Engineer: The target is a Hahella protein annotated as a thiol-disulfide isomerase and thioredoxin, possibly just one domain of it: MRTFKLYGTLGCHLCDLAEEVINDVLEANPDALNFITLAKVDISDSDDLMTAYAERIPVLACAETQAELAWPFDHQAFVNFLNQNLR

The starting design is a 92-residue minibinder: NSEEIFKRRFKRLIEVIEELRKVAPEDKKAKILEHIDFLKNENLDDQREVIEKFINKVEKIIKEEKSDKKRTEKLIDVVLKNVAALIRSAMV

Modelled complex:
């Protein structure tokens, strides 16, 4: 089980677009949820996260590999990122 | 009402940031002025909850940090980070 975190803030328009891409892929490929979890993380709750991500949101990260996928990304880039981080 | 309370707190936030610009290091004054202009001129209705969290952070520092020097340093850091996040959040 791999843990993915989408770093963003409430009211972030680009974060909403990223979530839409992610949801499109997972709805089309529901078996992926047998292998991954996805959590949204509000960076405004943490000084460390604000330092790391305030100017870069949305950012998708894999907790186990520490790999990051920065916006903009499309459906294929998200699929590639998942595949690269499932091993 | 909650709208009037928010507007008063937001106006006060801008006033705090205006005072911070006067005492900020010279290399940060232009960015802080840019941030003031953004807060005054942009429609931030979609970011209200994040703005309330920002206001809470500023108010907590003002209440709890007694050293003038440390308070100013913390406020500048919080302002620079939180307005950058708001600018990013408002992008379409």

Where do they meet?

Analyst: The site covers the target's Thr9 to Leu14, an acidic patch around Asp42 and Asp45, and the stretch from Met50 to Ile57. The binder faces it with helices 3 and 4 and the adjoining loops. All the structures and binding effects here are computed, and none is measured.

Engineer: The first mutant is Asp46His. This binder loop aspartate hydrogen-bonds to the target's His13 and rests against it. What happens?

Analyst: It ranks worse than the starting design. The histidine lies against target Gly11 instead, and the hydrogen bonds from binder Gln47 to the Gly11 backbone and from binder Ser89 to target Thr9 disappear. A small carboxylate probably makes the better partner for His13.

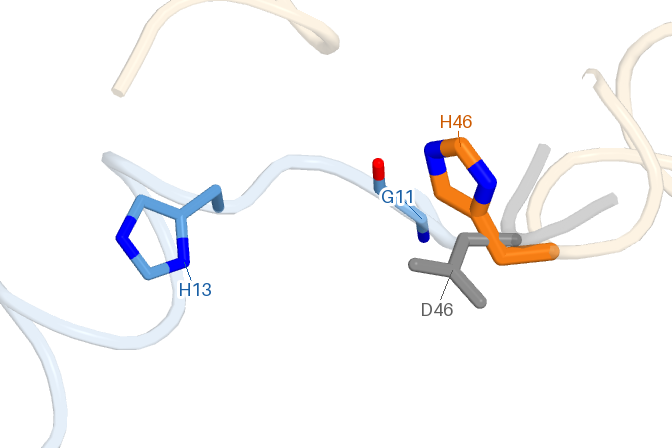
Asp46His beside target Gly11 and His13, with the old side chain in gray, the new one in orange and target residues in blue. The close-ups each come from a single predicted structure, whose polar contacts are dashed; only those that persist from model to model count as bonds in the text.

Engineer: What about Ala84Gln, in helix 4, where the alanine sits against the target's Glu55?

Analyst: Predicted binding is weaker. Glutamine touches the same Glu55 without forming a hydrogen bond, although binder Lys53 gains one to target Ser44. The longer polar side chain may take up room and give little back.

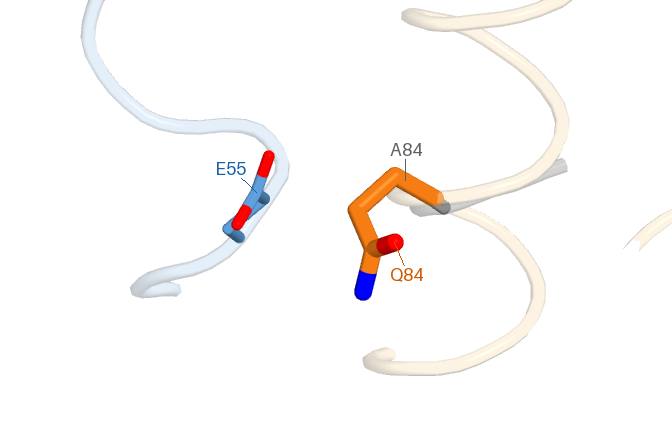
Ala84Gln next to target Glu55.

Engineer: Lys53 in helix 3 forms salt bridges with the target's Asp42 and Asp45. How does Lys53Arg fare?

Analyst: It is predicted to destabilize the complex. Arginine keeps the salt bridges and adds a hydrogen bond to target Ser44, but binder Asp46 leaves target His13 and binder Gln47 loses its bond to target Gly11. The bulkier charged group may shift the binder enough to disturb that loop.

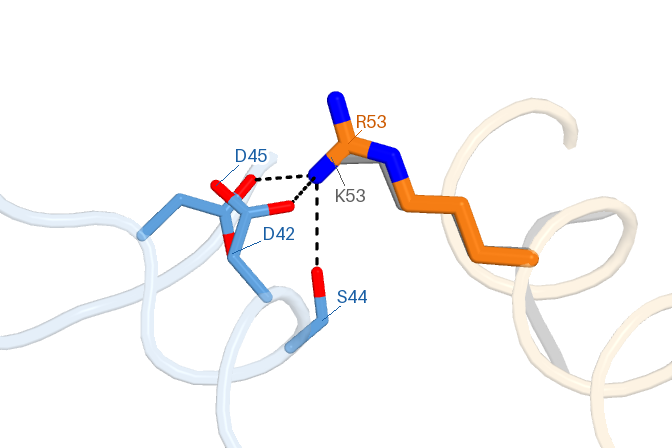
Lys53Arg with target Asp42, Ser44 and Asp45.

Engineer: Arg88 in helix 4 lies along the target's Glu55 and Ile57 and hydrogen-bonds to the Ile57 backbone. And Arg88Tyr?

Analyst: That ranks far worse, and no reliable binding arrangement emerges. A rigid, neutral ring presumably cannot reproduce arginine's reach to the backbone or its positive charge near Glu55.

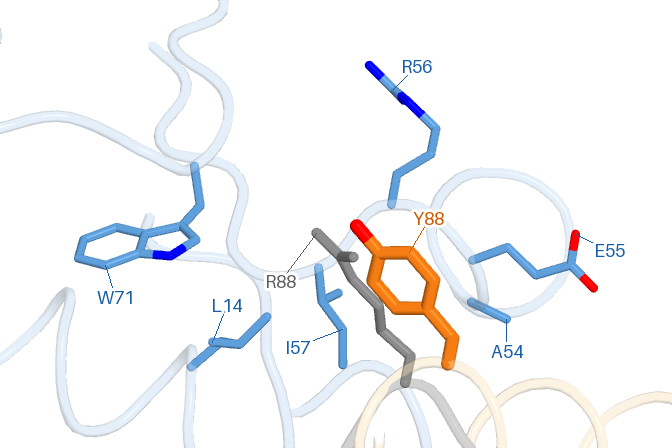
Arg88Tyr among target Leu14, Ala54, Glu55, Arg56, Ile57 and Trp71.

Engineer: What does Lys53Glu do, at the lysine that pairs with target Asp42 and Asp45?

Analyst: Predicted binding is much weaker, and the binder's placement becomes uncertain. Putting a negative charge beside those aspartates would be expected to turn attraction into repulsion.

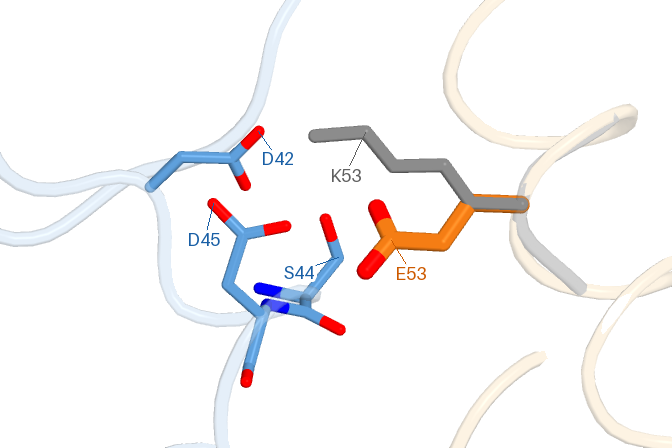
Lys53Glu laid onto the earlier design's pose, near target Asp42, Ser44 and Asp45.

Engineer: Next is Ser89Lys, in helix 4. The serine hydrogen-bonds to target Thr9, nestles against Cys12 and makes a backbone-to-backbone hydrogen bond with His13.

Analyst: This swap is predicted to destabilize the complex severely, leaving no trustworthy model of the interface. The two backbones come close here, so there is probably too little room for a long, charged side chain.

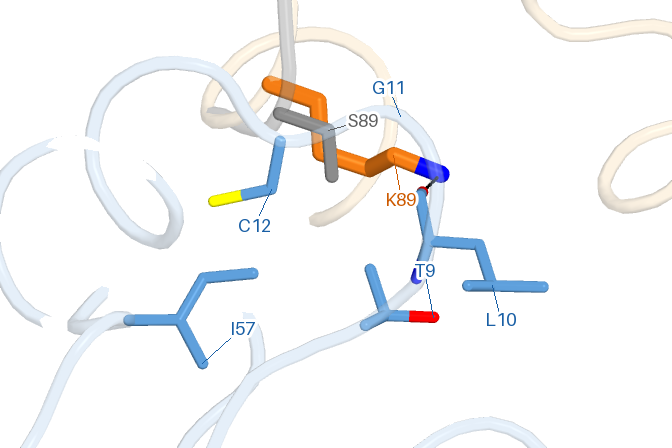
Ser89Lys with target Thr9, Leu10, Gly11, Cys12 and Ile57.

Engineer: The binder's Val50, in helix 3, rests on target Leu10. What comes of Val50Trp?

Analyst: It ranks about level with the starting design. Tryptophan spreads over target Thr9, Leu10 and Ser44 and hydrogen-bonds to Thr9. Binder Gln47 and Lys53 gain bonds to target His13 and Ser44, while binder Ser89 loses its bond to Thr9. There seems to be space for a larger residue, but the added contacts bring no net gain.

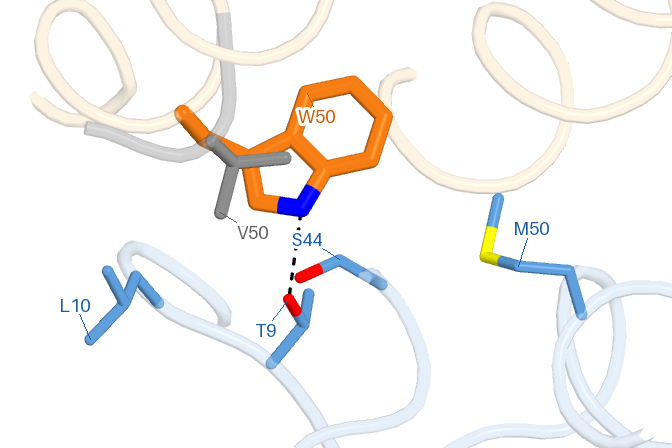
Val50Trp with target Thr9, Leu10, Ser44 and Met50.

Engineer: Val92, the binder's last residue, only grazes the target's His13 and Leu14. What about Val92Ala?

Analyst: The mutant is far inferior by the score. Alanine grazes the same residues, but binder Asp46 loses hold of His13 and binder Gln47 loses its bond to target Gly11. Valine may help seat this end of the interface, though its light contact hardly explains so large an effect.

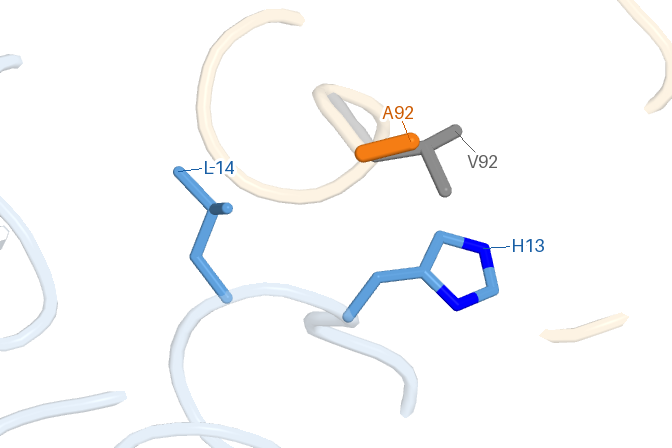
Val92Ala beside target His13 and Leu14.

Engineer: Arg88Val replaces the arginine that lies on target Glu55 and Ile57 and bonds to the Ile57 backbone. How does it do?

Analyst: It is predicted to weaken binding. Valine still touches both residues, but the backbone hydrogen bond is gone. Nonpolar contact alone apparently cannot stand in for arginine's charged, hydrogen-bonding tip.

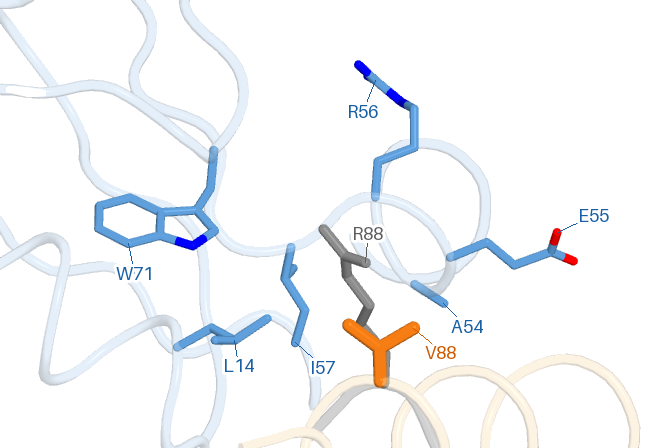
Arg88Val among target Leu14, Ala54, Glu55, Arg56, Ile57 and Trp71.

Engineer: And Arg71Lys, at a helix 4 position with no lasting contact with the target?

Analyst: Predicted binding is essentially unchanged. Lysine also stays clear of the target and keeps the positive charge, so the interface probably notices little.

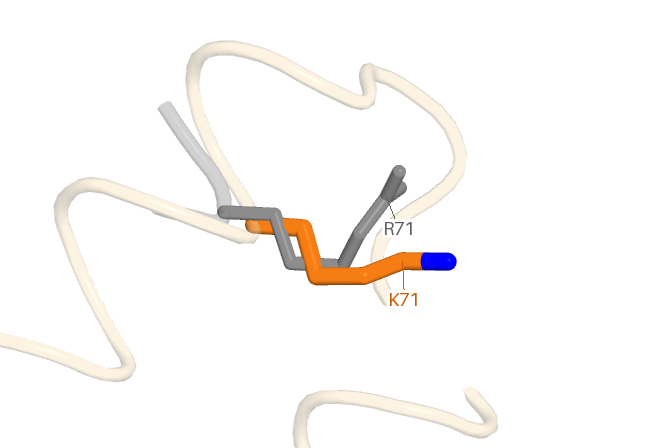
Arg71Lys, with no target residue close enough to be drawn.

Engineer: Ala90 in helix 4 just brushes target His13. What does Ala90Ile bring?

Analyst: The ranking stays about where it was. Isoleucine is equally marginal against His13, and the hydrogen bonds from binder Asp46 to His13 and from binder Ser89 to target Thr9 drop out. Losing those bonds, then, does not always carry a net cost.

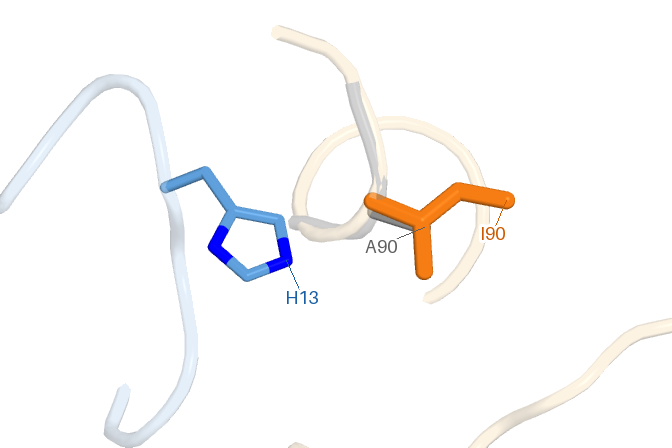
Ala90Ile next to target His13.

Engineer: Now Arg88Ile, again at the arginine that contacts target Glu55 and Ile57.

Analyst: Predicted binding is far weaker, with no dependable pose. Like tyrosine and valine, isoleucine lacks the long, positively charged donor this spot seems to prefer. The contacts don't show why it fares so much worse than valine.

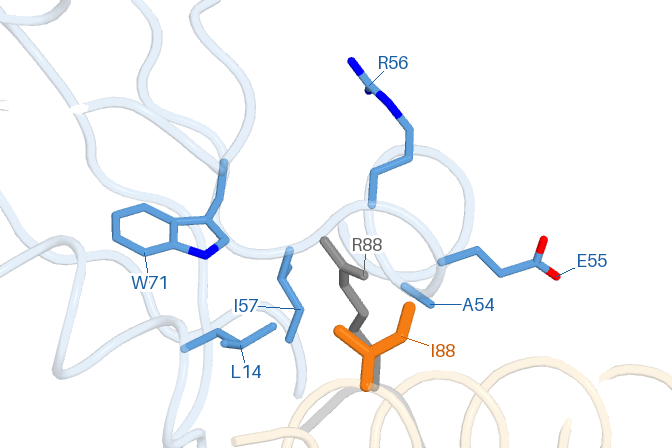
Arg88Ile among target Leu14, Ala54, Glu55, Arg56, Ile57 and Trp71.

Engineer: Lys81 in helix 4 lies across the target's Met50 and Thr51 and hydrogen-bonds to Thr51. What happens with Lys81Thr?

Analyst: It is predicted to destabilize the complex greatly. Threonine only skims target Met50 and Ala54, and the bond to Thr51 is lost. Binder Asp46 and Gln47 also lose their bonds to target His13 and Gly11. Lysine likely serves twice here, packing with its carbon chain and bonding with its amine.

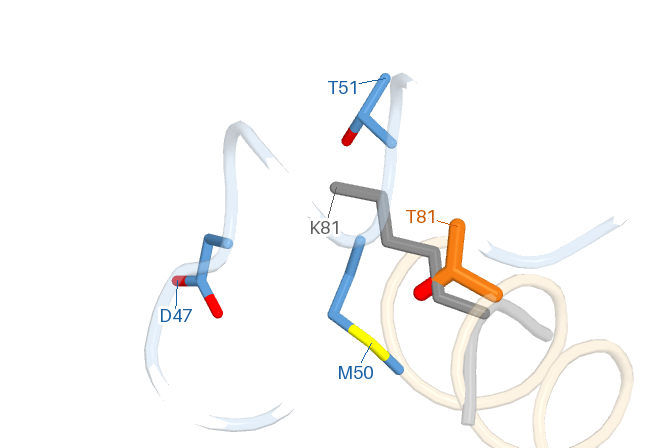
Lys81Thr with target Asp47, Met50 and Thr51.

Engineer: And Lys81Leu, at that same contact with target Met50 and Thr51?

Analyst: It ranks far worse, and the binder finds no convincing position. Leucine offers nonpolar surface but cannot hydrogen-bond to Thr51 or complement the target's nearby Asp47. Together with threonine, that suggests both reach and a charged tip matter.

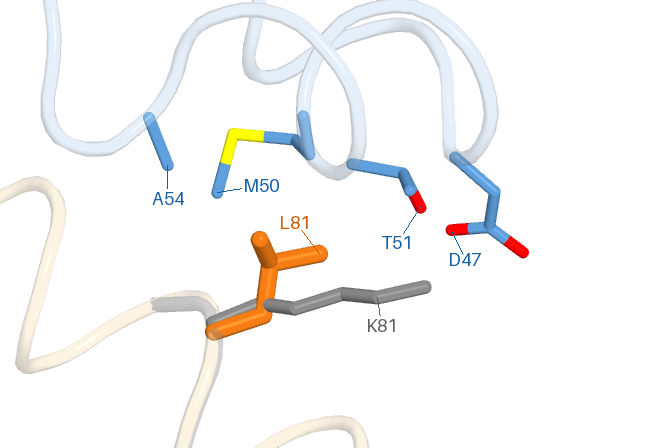
Lys81Leu laid onto the earlier design's pose, near target Asp47, Met50, Thr51 and Ala54.

Engineer: The binder's Lys57, in helix 3, hydrogen-bonds to the backbone of target Ser44. How does Lys57His compare?

Analyst: It is inferior by the score. Histidine makes no persistent contact with the target, and binder Asp46 comes away from target His13. The ring is probably too short to reach the Ser44 backbone.

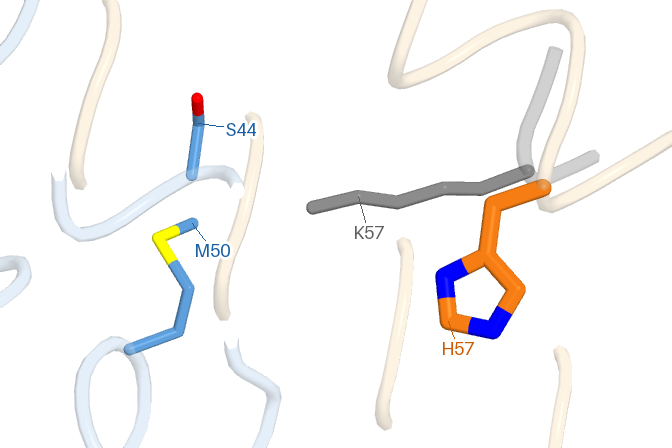
Lys57His with target Ser44 and Met50.

Engineer: Glu49 in helix 3 leans on target Leu10. What about Glu49Gln?

Analyst: This swap is predicted to strengthen binding, so the mutant replaces the starting design as the current lead. Glutamine keeps the Leu10 contact, and binder Lys53 gains a hydrogen bond to target Ser44. That bond also appears in mutants that rank worse, so it is unlikely to be the whole explanation. More plausibly, a neutral amide suits a spot beside a leucine and near an acidic patch better than a negative charge does.

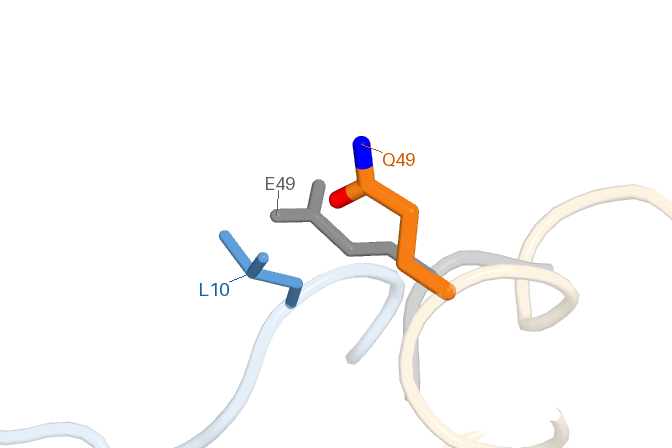
Glu49Gln against target Leu10.

Engineer: With Gln49 in place, what does Ala84Ile do, where the alanine meets target Glu55?

Analyst: It ranks worse than the current lead. Isoleucine touches target Ala54 as well as Glu55, yet the extra contact doesn't pay. Since glutamine also loses ground here, a small residue probably lets helix 4 sit more comfortably.

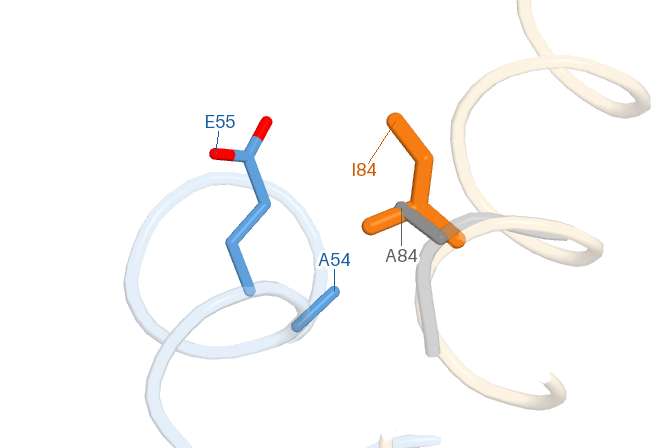
Ala84Ile with target Ala54 and Glu55.

Engineer: And Ala90Ser, at the alanine that lightly touches target His13?

Analyst: Predicted binding is weaker than for the current lead. Serine brushes His13 in the same way, so the contacts offer no explanation. With isoleucine tolerated, this position may prefer a nonpolar side chain, perhaps for the sake of the binder's own fold.

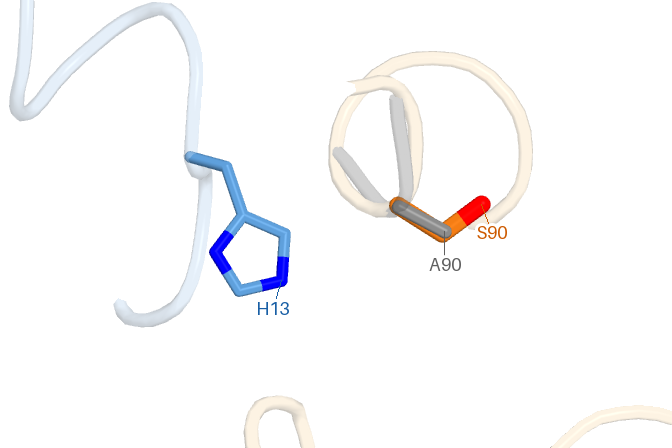
Ala90Ser next to target His13.

Engineer: In the current lead, binder Val50 makes only glancing contact with target Thr9 and Leu10. How does Val50Leu fare?

Analyst: It is predicted to stabilize the complex and becomes the current lead, with Gln49 retained. Leucine's contacts are still light but now extend to target Ser44. It may fill the space a little better than valine without tryptophan's bulk, and it generally suits a helix better too. The contacts alone don't settle the reason.

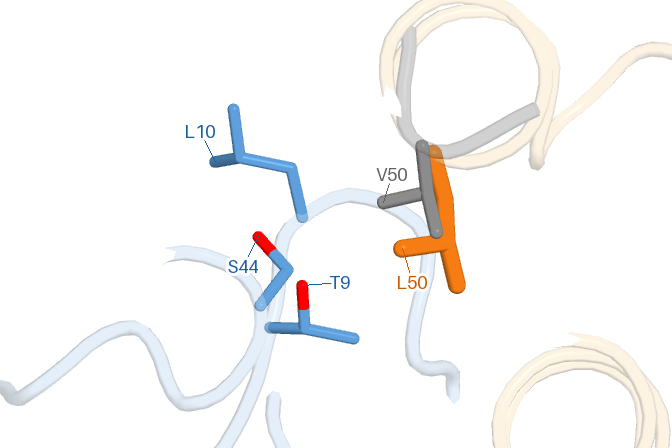
Val50Leu with target Thr9, Leu10 and Ser44.

Engineer: Which design comes out best overall?

Analyst: The one carrying Glu49Gln and Val50Leu. It ranks far better than the start, and its interface is predicted with confidence: NSEEIFKRRFKRLIEVIEELRKVAPEDKKAKILEHIDFLKNENLDDQRQLIEKFINKVEKIIKEEKSDKKRTEKLIDVVLKNVAALIRSAMV

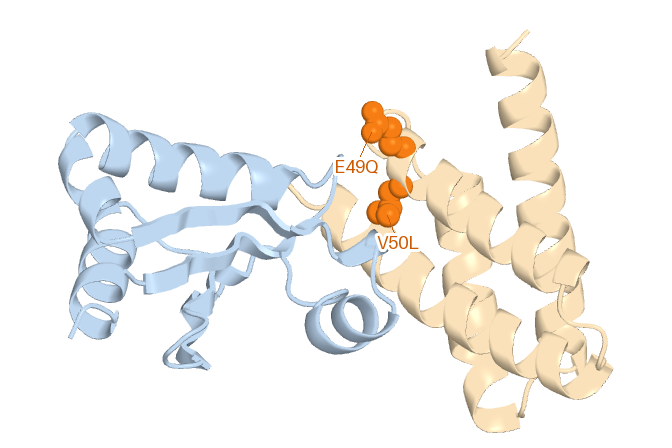
The whole final complex, with the target in pale blue, the binder in pale orange and the side chains that differ from the start as orange spheres.

Engineer: So what does this target want from a binder?

Analyst: The predictions favor long, positively charged side chains at the main anchors. Binder Lys53 pairs with target Asp42 and Asp45, Lys57 reaches the target's Ser44 backbone, and Arg88 reaches its Ile57 backbone. Binder Lys81 covers target Met50 and Thr51 and, in the final model, forms a salt bridge with target Asp47. Every replacement tried at these positions ranks worse, even arginine for Lys53.

Where helix 4 comes close to the target, the predictions favor small residues, Ala84 and Ser89. Around target His13, they favor keeping binder Asp46 and Val92, with a nonpolar residue at binder position 90. Near target Leu10, they favor a neutral glutamine at 49 and a medium-sized hydrophobic leucine at 50.

They argue against negative charge facing the acidic patch, bulk at 84 or 89, and trading the charged anchors for shorter or nonpolar side chains, even when some packing survives.